# Nanobody design against a bacterial YgiT-type zinc finger domain-containing protein

Target sequence: MKHCSIHGCPGEYFKQVINHLVTMSGKPVIIENVPAEVCQVCGDTLLDIETAEAIEGLLANPGQPVHTVPAYAMPEKAMAA

Starting nanobody, numbered sequentially like the target: QVQLVESGGGLVQAGGSLRLSCAASGRTLLLTLMGWFRQAQGKEREFVATINTGDGSTYYTNSVKGRFTISRDDATNTVYLQMNSLKPEDTAIYYCAAQHRLGNGLIVDEDYYQYWGQGTQVTVSS

Computed backbone of the complex, before any changes:
Amino acid sequence: MKHCSIHGCPGEYFKQVINHLVTMSGKPVIIENVPAEVCQVCGDTLLDIETAEAIEGLLANPGQPVHTVPAYAMPEKAMAA
Amino acid sequence: QVQLVESGGGLVQAGGSLRLSCAASGRTLLLTLMGWFRQAQGKEREFVATINTGDGSTYYTNSVKGRFTISRDDATNTVYLQMNSLKPEDTAIYYCAAQHRLGNGLIVDEDYYQYWGQGTQVTVSS
Repeated sequence: MKHCSIHGCPGEYFKQVINHLVTMSGKPVIIENVPAEVCQVCGDTLLDIETAEAIEGLLANPGQPVHTVPAYAMPEKAMAA
Repeated sequence: QVQLVESGGGLVQAGGSLRLSCAASGRTLLLTLMGWFRQAQGKEREFVATINTGDGSTYYTNSVKGRFTISRDDATNTVYLQMNSLKPEDTAIYYCAAQHRLGNGLIVDEDYYQYWGQGTQVTVSS
């Protein structure tokens, strides 16, 4: 059992696979299938060293994307009538 | 593949000041949580202060609040601990520690820090 590392949080970490959103050169990029441990209460997320190094490698040299996703922008603020 | 190197320790009179530095090298892109721990002779290592570059947030143990300030220069991956109004009780080996993170968060439990420096001695005399 792995108690949450955040001061004052009574939660525990559970293993899960997450998607991580990062900004690269001003554009959003998703790193999928990241193995992590996530606190059930506060959502704090731990990475082991191997996973962190793999993410850094992807950010330095991402290669071909495995797929793409649609992106939508918030509309411009409507003018008051 | 991360190395942490502390400097700035030494002997100082009570009421004095010291500034500790910790330079990180290697794979540091996700190394956003860095902090300081200390161990006095005959005691367990204890948390002192931590900083997360994601949001700039900091956290201090109660006994150093108002006297110590943690800061970080992201361009050089160097964390600093400015120690003012030093007391004999602050005498210890000070260790820099760091963790890879995907976001915010401040951790006081040493068991979650992945990298550690060799330590620098701070001695505060009366």

All structures here are predicted, and every verdict on binding is computed from them rather than measured.

## Round 1: His100 and Gln114

With valine in place of both His100 and Gln114 in CDR3, the nanobody is expected to be a far weaker binder than the reference, currently the starting design. His100 rests against target Ala52, while Gln114 touches target Ile49 and hydrogen-bonds to the Leu47 backbone. Valine's side chain cannot make that bond, but the variant has no reliable modelled pose, so neither swap can be singled out.

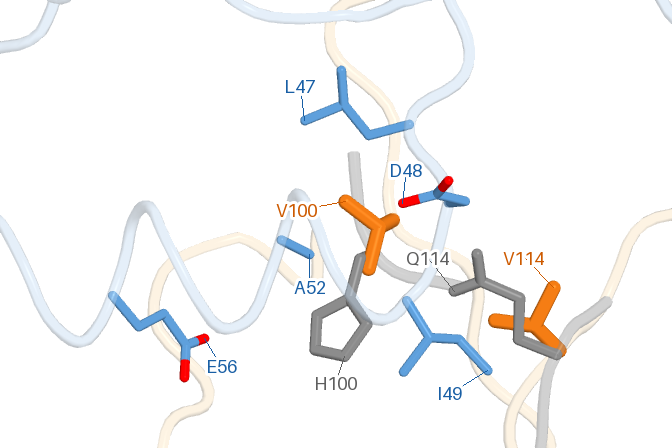
Valines in place of His100 and Gln114 near target Leu47, Ile49 and Ala52, with old side chains gray, new ones orange and target residues blue. The close-ups each come from a single predicted structure, whose polar contacts are dashed; the text follows the consensus of the predictions, so the two can differ.

## Round 2: Leu29

Arginine in place of CDR1's Leu29 leaves expected binding about the same. The backbone hydrogen bond to target Glu56 and the contact with Leu59 persist. Arginine gives up packing against Glu56 and bonds to the Leu59 backbone, apparently an even trade. The reference stays.

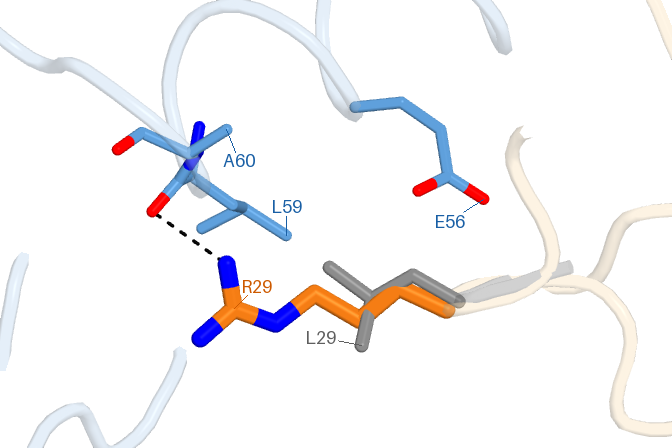
Arginine in place of Leu29, beside target Glu56 and Leu59.

## Round 3: Gly103 and Tyr115

Threonine in place of Gly103 and phenylalanine in place of Tyr115, both in CDR3, give a predicted tie with the reference. Threonine adds a hydrogen bond to target Asp44, either ring lies against target Ile49, and binder Leu102 now reaches target Ile55. The added contacts bring no net benefit, and neither swap is kept.

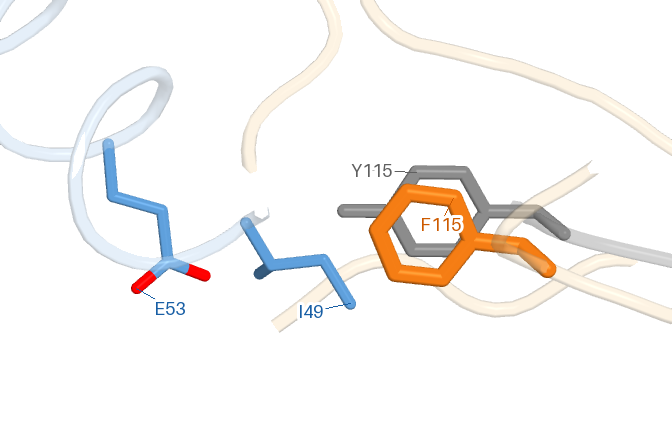
Phenylalanine in place of Tyr115, beside target Ile49 and Glu53.

## Round 4: Leu29 and Leu106

Histidine in place of Leu29, with alanine in place of CDR3's Leu106, is expected to make a weaker binder. In the reference, Leu29 meets target Glu56 and Leu59, and Leu106 grazes the target loop from Ser5 to His7. Both swaps reduce hydrophobicity, but the variant's placement is too uncertain to show whether that matters.

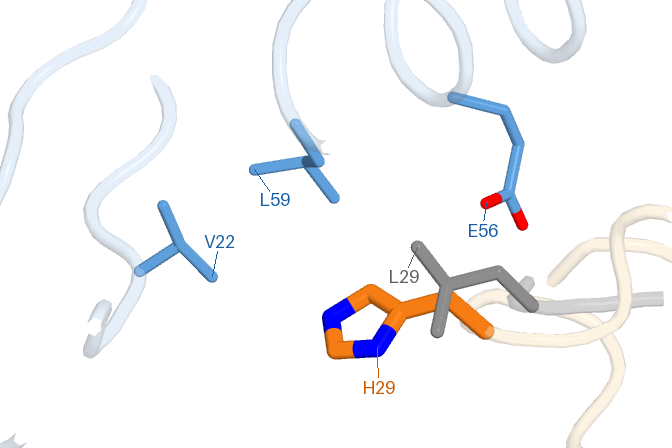
Histidine in place of Leu29, near target Val22, Glu56 and Leu59.

## Round 5: Tyr59 and Ile107

Expected binding holds level with leucine in place of Tyr59 in CDR2 and serine in place of Ile107 in CDR3. Leucine loses the ring's contact with target His7, serine still touches target Ser5, and binder Thr28 gains a backbone hydrogen bond to target Glu56. This edge of the interface seems tolerant. The reference is unchanged.

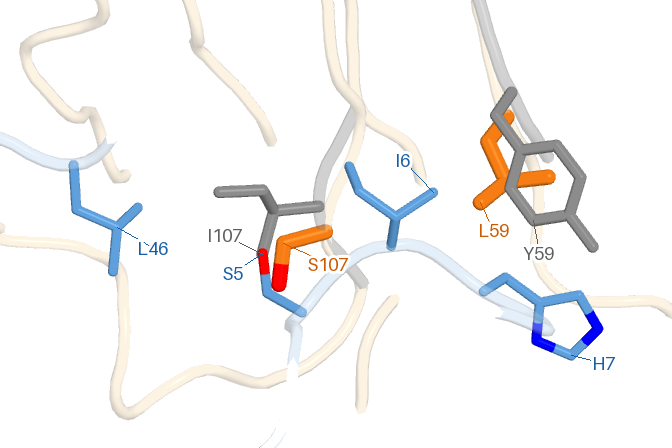
Leucine in place of Tyr59 and serine in place of Ile107, near target Ser5, Ile6 and His7.

## Round 6: Leu29 and His100

Isoleucine in place of Leu29 and tyrosine in place of His100 yield what is expected to be a stronger binder. Isoleucine keeps the backbone bond and packing with target Glu56, though it leaves Leu59 in this model. Tyrosine spans target Ala52 and Glu53, where histidine touched only Ala52. Broader coverage of the helix may help, but the swaps are not separated here. Both enter the reference.

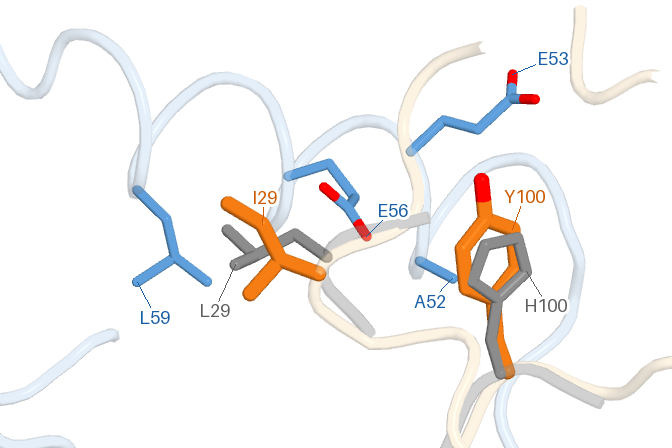
Isoleucine in place of Leu29 and tyrosine in place of His100, along target Ala52, Glu53, Glu56 and Leu59.

## Round 7: Tyr115

On its own, phenylalanine in place of Tyr115 is expected to make a stronger binder. Both rings sit against target Ile49, so the contacts do not explain the gain. Dropping the hydroxyl may suit this hydrophobic neighbour, although the same swap brought no net gain in round 3, with a partner swap and an earlier reference. Phe115 is carried forward.

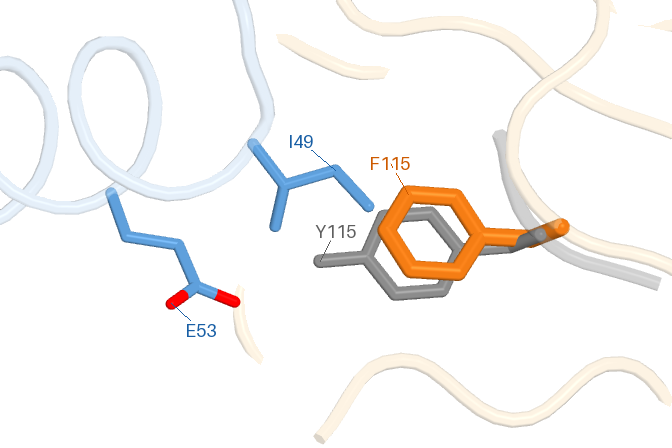
Phenylalanine in place of Tyr115, with target Ile49 and Glu53.

## Round 8: Gly103

Threonine in place of Gly103, now alone, is expected to bind about as well as the reference. It again bonds to target Asp44, where glycine has no lasting contact, and binder Leu30 picks up target Leu59. The new bond may only repay the cost of displacing water. Glycine stays.

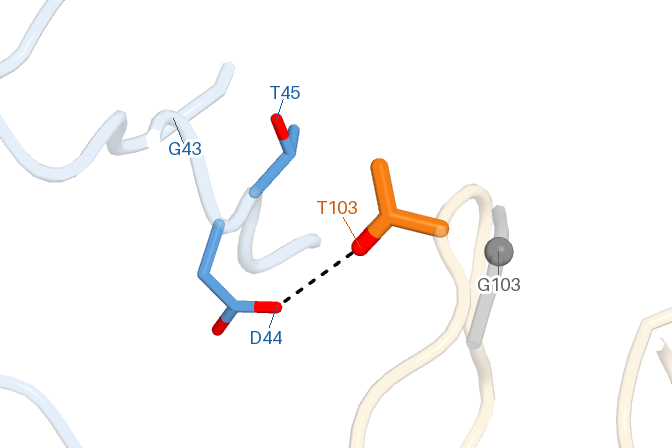
Threonine in place of Gly103, near target Gly43, Asp44 and Thr45.

## Round 9: Arg27 and Tyr112

Histidine in place of CDR1's Arg27, together with serine in place of CDR3's Tyr112, is expected to produce a much weaker binder. Tyr112 nestles among target Lys2, Ser5, Tyr13 and Leu46 and bonds to the His3 backbone, whereas serine offers only a bond to Ser5. Histidine loses arginine's contact with target Glu53 and merely brushes Glu56. Removing the tyrosine ring is the likelier cause, though it is not isolated.

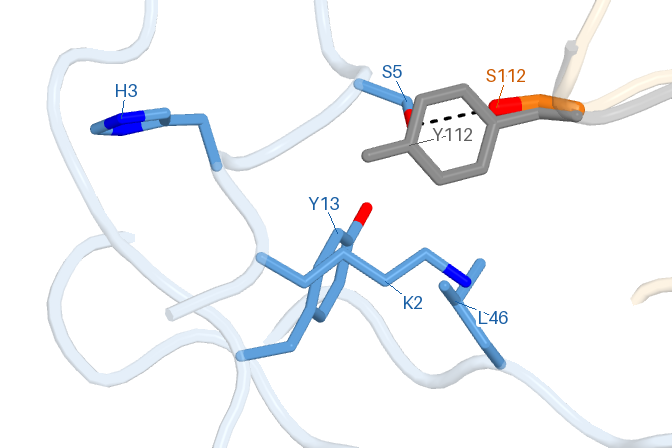
Serine in place of Tyr112, among target Lys2, His3, Ser5, Tyr13 and Leu46.

## Round 10: Arg101

A weaker binder is expected with lysine in place of Arg101 in CDR3. Both form a salt bridge with target Asp44, so charge alone does not explain the difference. Arginine's flat guanidinium group, with more hydrogen-bond donors, may fit the site better.

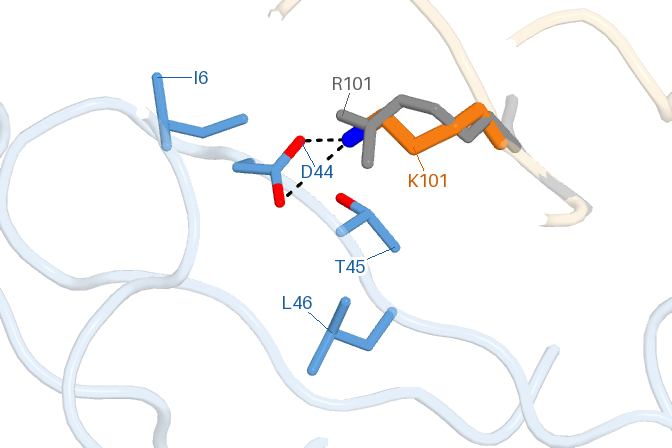
Lysine in place of Arg101, near target Asp44, Thr45 and Leu46.

## Round 11: Leu102

With serine in place of CDR3's Leu102, the design is expected to be a far weaker binder. Leucine lies against target His20 and Leu47. Serine bonds to His20 and touches Thr45 and Leu47, while binder Arg27 gains contact with target Glu56 and binder Thr28 loses its bond there. A small polar group probably cannot replace the hydrophobic bulk that leucine buries.

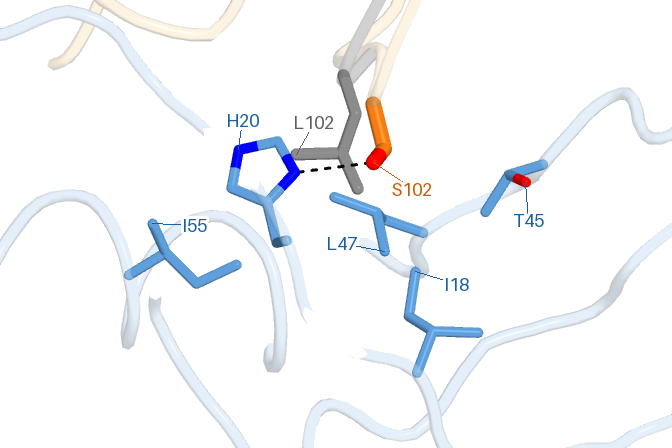
Serine in place of Leu102, among target Ile18, His20, Thr45, Leu47 and Ile55.

## Round 12: Ile29 and Asn104

Leucine in place of Ile29 and aspartate in place of CDR3's Asn104 make no clear difference to expected binding. In this comparison both residues at 29 meet target Glu56 and Leu59, and both at 104 only skim target Asp44. Binder Thr28 loses its bond to Glu56. The tie hints that Tyr100 mattered more than Ile29 in round 6. The reference stands.

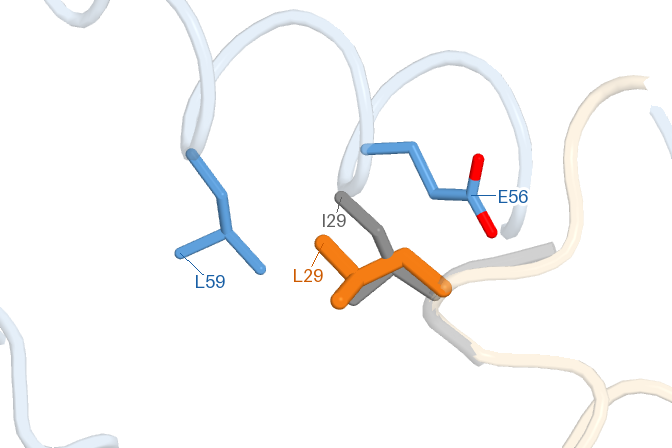
Leucine in place of Ile29, beside target Glu56 and Leu59.

## Round 13: Thr28 and Gln99

Histidine in place of Thr28 in CDR1 and methionine in place of Gln99 in CDR3 are expected to give a stronger binder. Histidine hydrogen-bonds to target Glu56, which threonine reached through its backbone. Methionine, like glutamine, hardly meets target Leu46. Binder Tyr100 gains a bond to target Glu53 and binder Arg101 one to the target's Thr45 backbone, while Arg27 leaves Glu53 and Ile29 stops packing against Glu56. The richer polar network may explain the gain, which belongs to the pair. Both swaps join the reference.

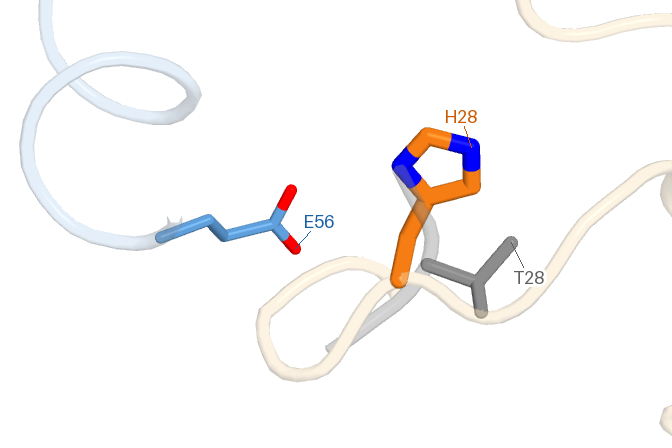
Histidine in place of Thr28, beside target Glu56.

## Round 14: Leu30 and Leu106

Phenylalanine in place of CDR1's Leu30, plus asparagine in place of Leu106, is expected to make a much weaker binder. The ring keeps target Ile55 and Glu56 but trades Ala52 for Leu59, and asparagine loses the faint contact with the target's Ser5 loop. Binder Ile29 regains packing against Glu56, while Arg101 loses its bond to target Thr45. The ring may be too bulky, but round 4 also replaced Leu106 and fared poorly, so either swap could be responsible.

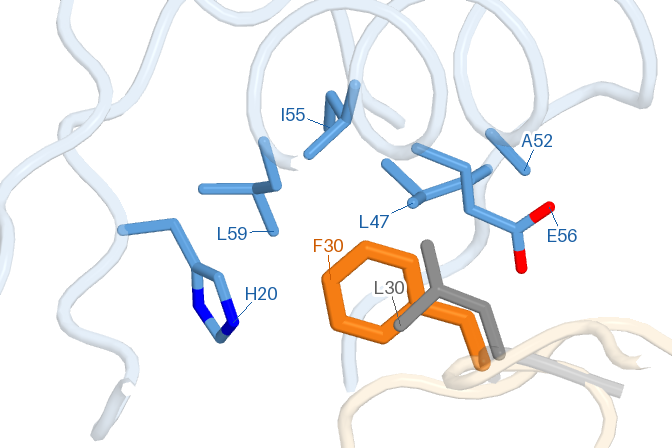
Phenylalanine in place of Leu30, near target Ala52, Ile55, Glu56 and Leu59.

## Round 15: Arg101

Glutamine in place of Arg101 is expected to yield a weaker binder. The salt bridge to target Asp44 and the bond to the Thr45 backbone both disappear, and a new contact between binder Leu102 and Thr45 does not compensate. Together with the lysine result, this suggests that both arginine's charge and its shape matter.

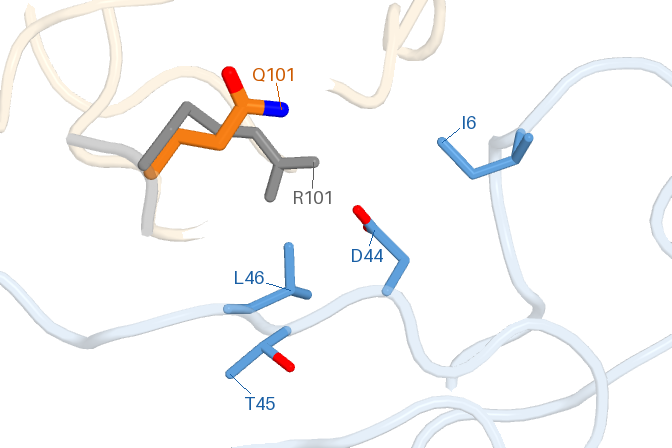
Glutamine in place of Arg101, near target Asp44, Thr45 and Leu46.

## Round 16: Phe115

With tyrosine in place of Phe115, the nanobody is expected to be a weaker binder. The ring still meets target Ile49 and its hydroxyl bonds to Glu53, but binder Tyr100 loses its own bond to Glu53 and binder Leu30 loses target Ala52. The two tyrosines may compete for one partner here. As in round 7, phenylalanine is preferred, and it stays.

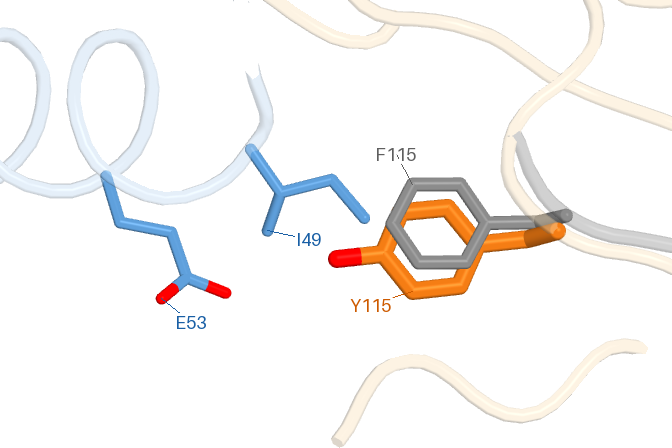
Tyrosine in place of Phe115, beside target Ile49 and Glu53.

## The resulting design

The best design is the reference from round 13, carrying His28, Ile29, Met99, Tyr100 and Phe115. It is expected to be a far stronger binder than the start, and its interface is predicted with confidence.

Final sequence: QVQLVESGGGLVQAGGSLRLSCAASGRHILLTLMGWFRQAQGKEREFVATINTGDGSTYYTNSVKGRFTISRDDATNTVYLQMNSLKPEDTAIYYCAAMYRLGNGLIVDEDYYQFWGQGTQVTVSS

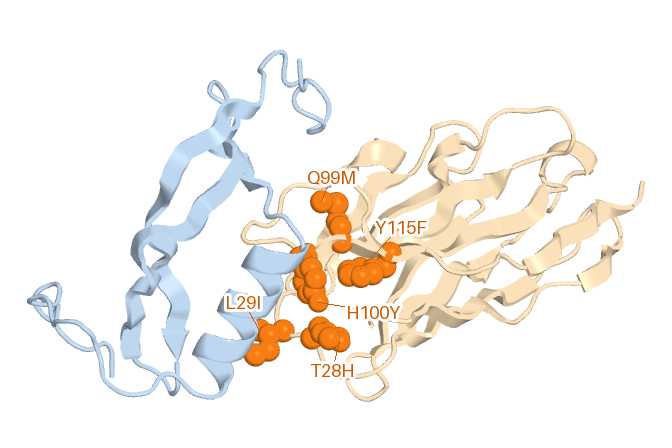
The whole final complex, with the target pale blue, the binder pale orange and side chains that differ from the start as orange spheres.

## What the target wants

The predictions favor arginine at binder position 101, facing target Asp44 and Thr45, and hydrophobic bulk at 102, against target His20 and Leu47. Along the target helix, they favor phenylalanine at 115 beside Ile49. These preferences rest on single swaps.

Paired swaps give less certain support to binder Tyr100 over target Ala52 and Glu53, His28 and Leu30 around target Glu56, Gln114 at the target's Leu47 backbone, and Tyr112 between target Lys2, Tyr13 and Leu46. Binder Leu106 may matter despite its light contact. Positions 59, 103, 104 and 107 appear tolerant of the swaps tried, and 29 accepts leucine, isoleucine or arginine.

The predictions argue against lysine or glutamine at 101, serine at 102 and, more tentatively, shrinking 112 or enlarging 30. An added hydrogen bond is not enough to justify a swap: those at 102, 103 and 115 bring no predicted gain.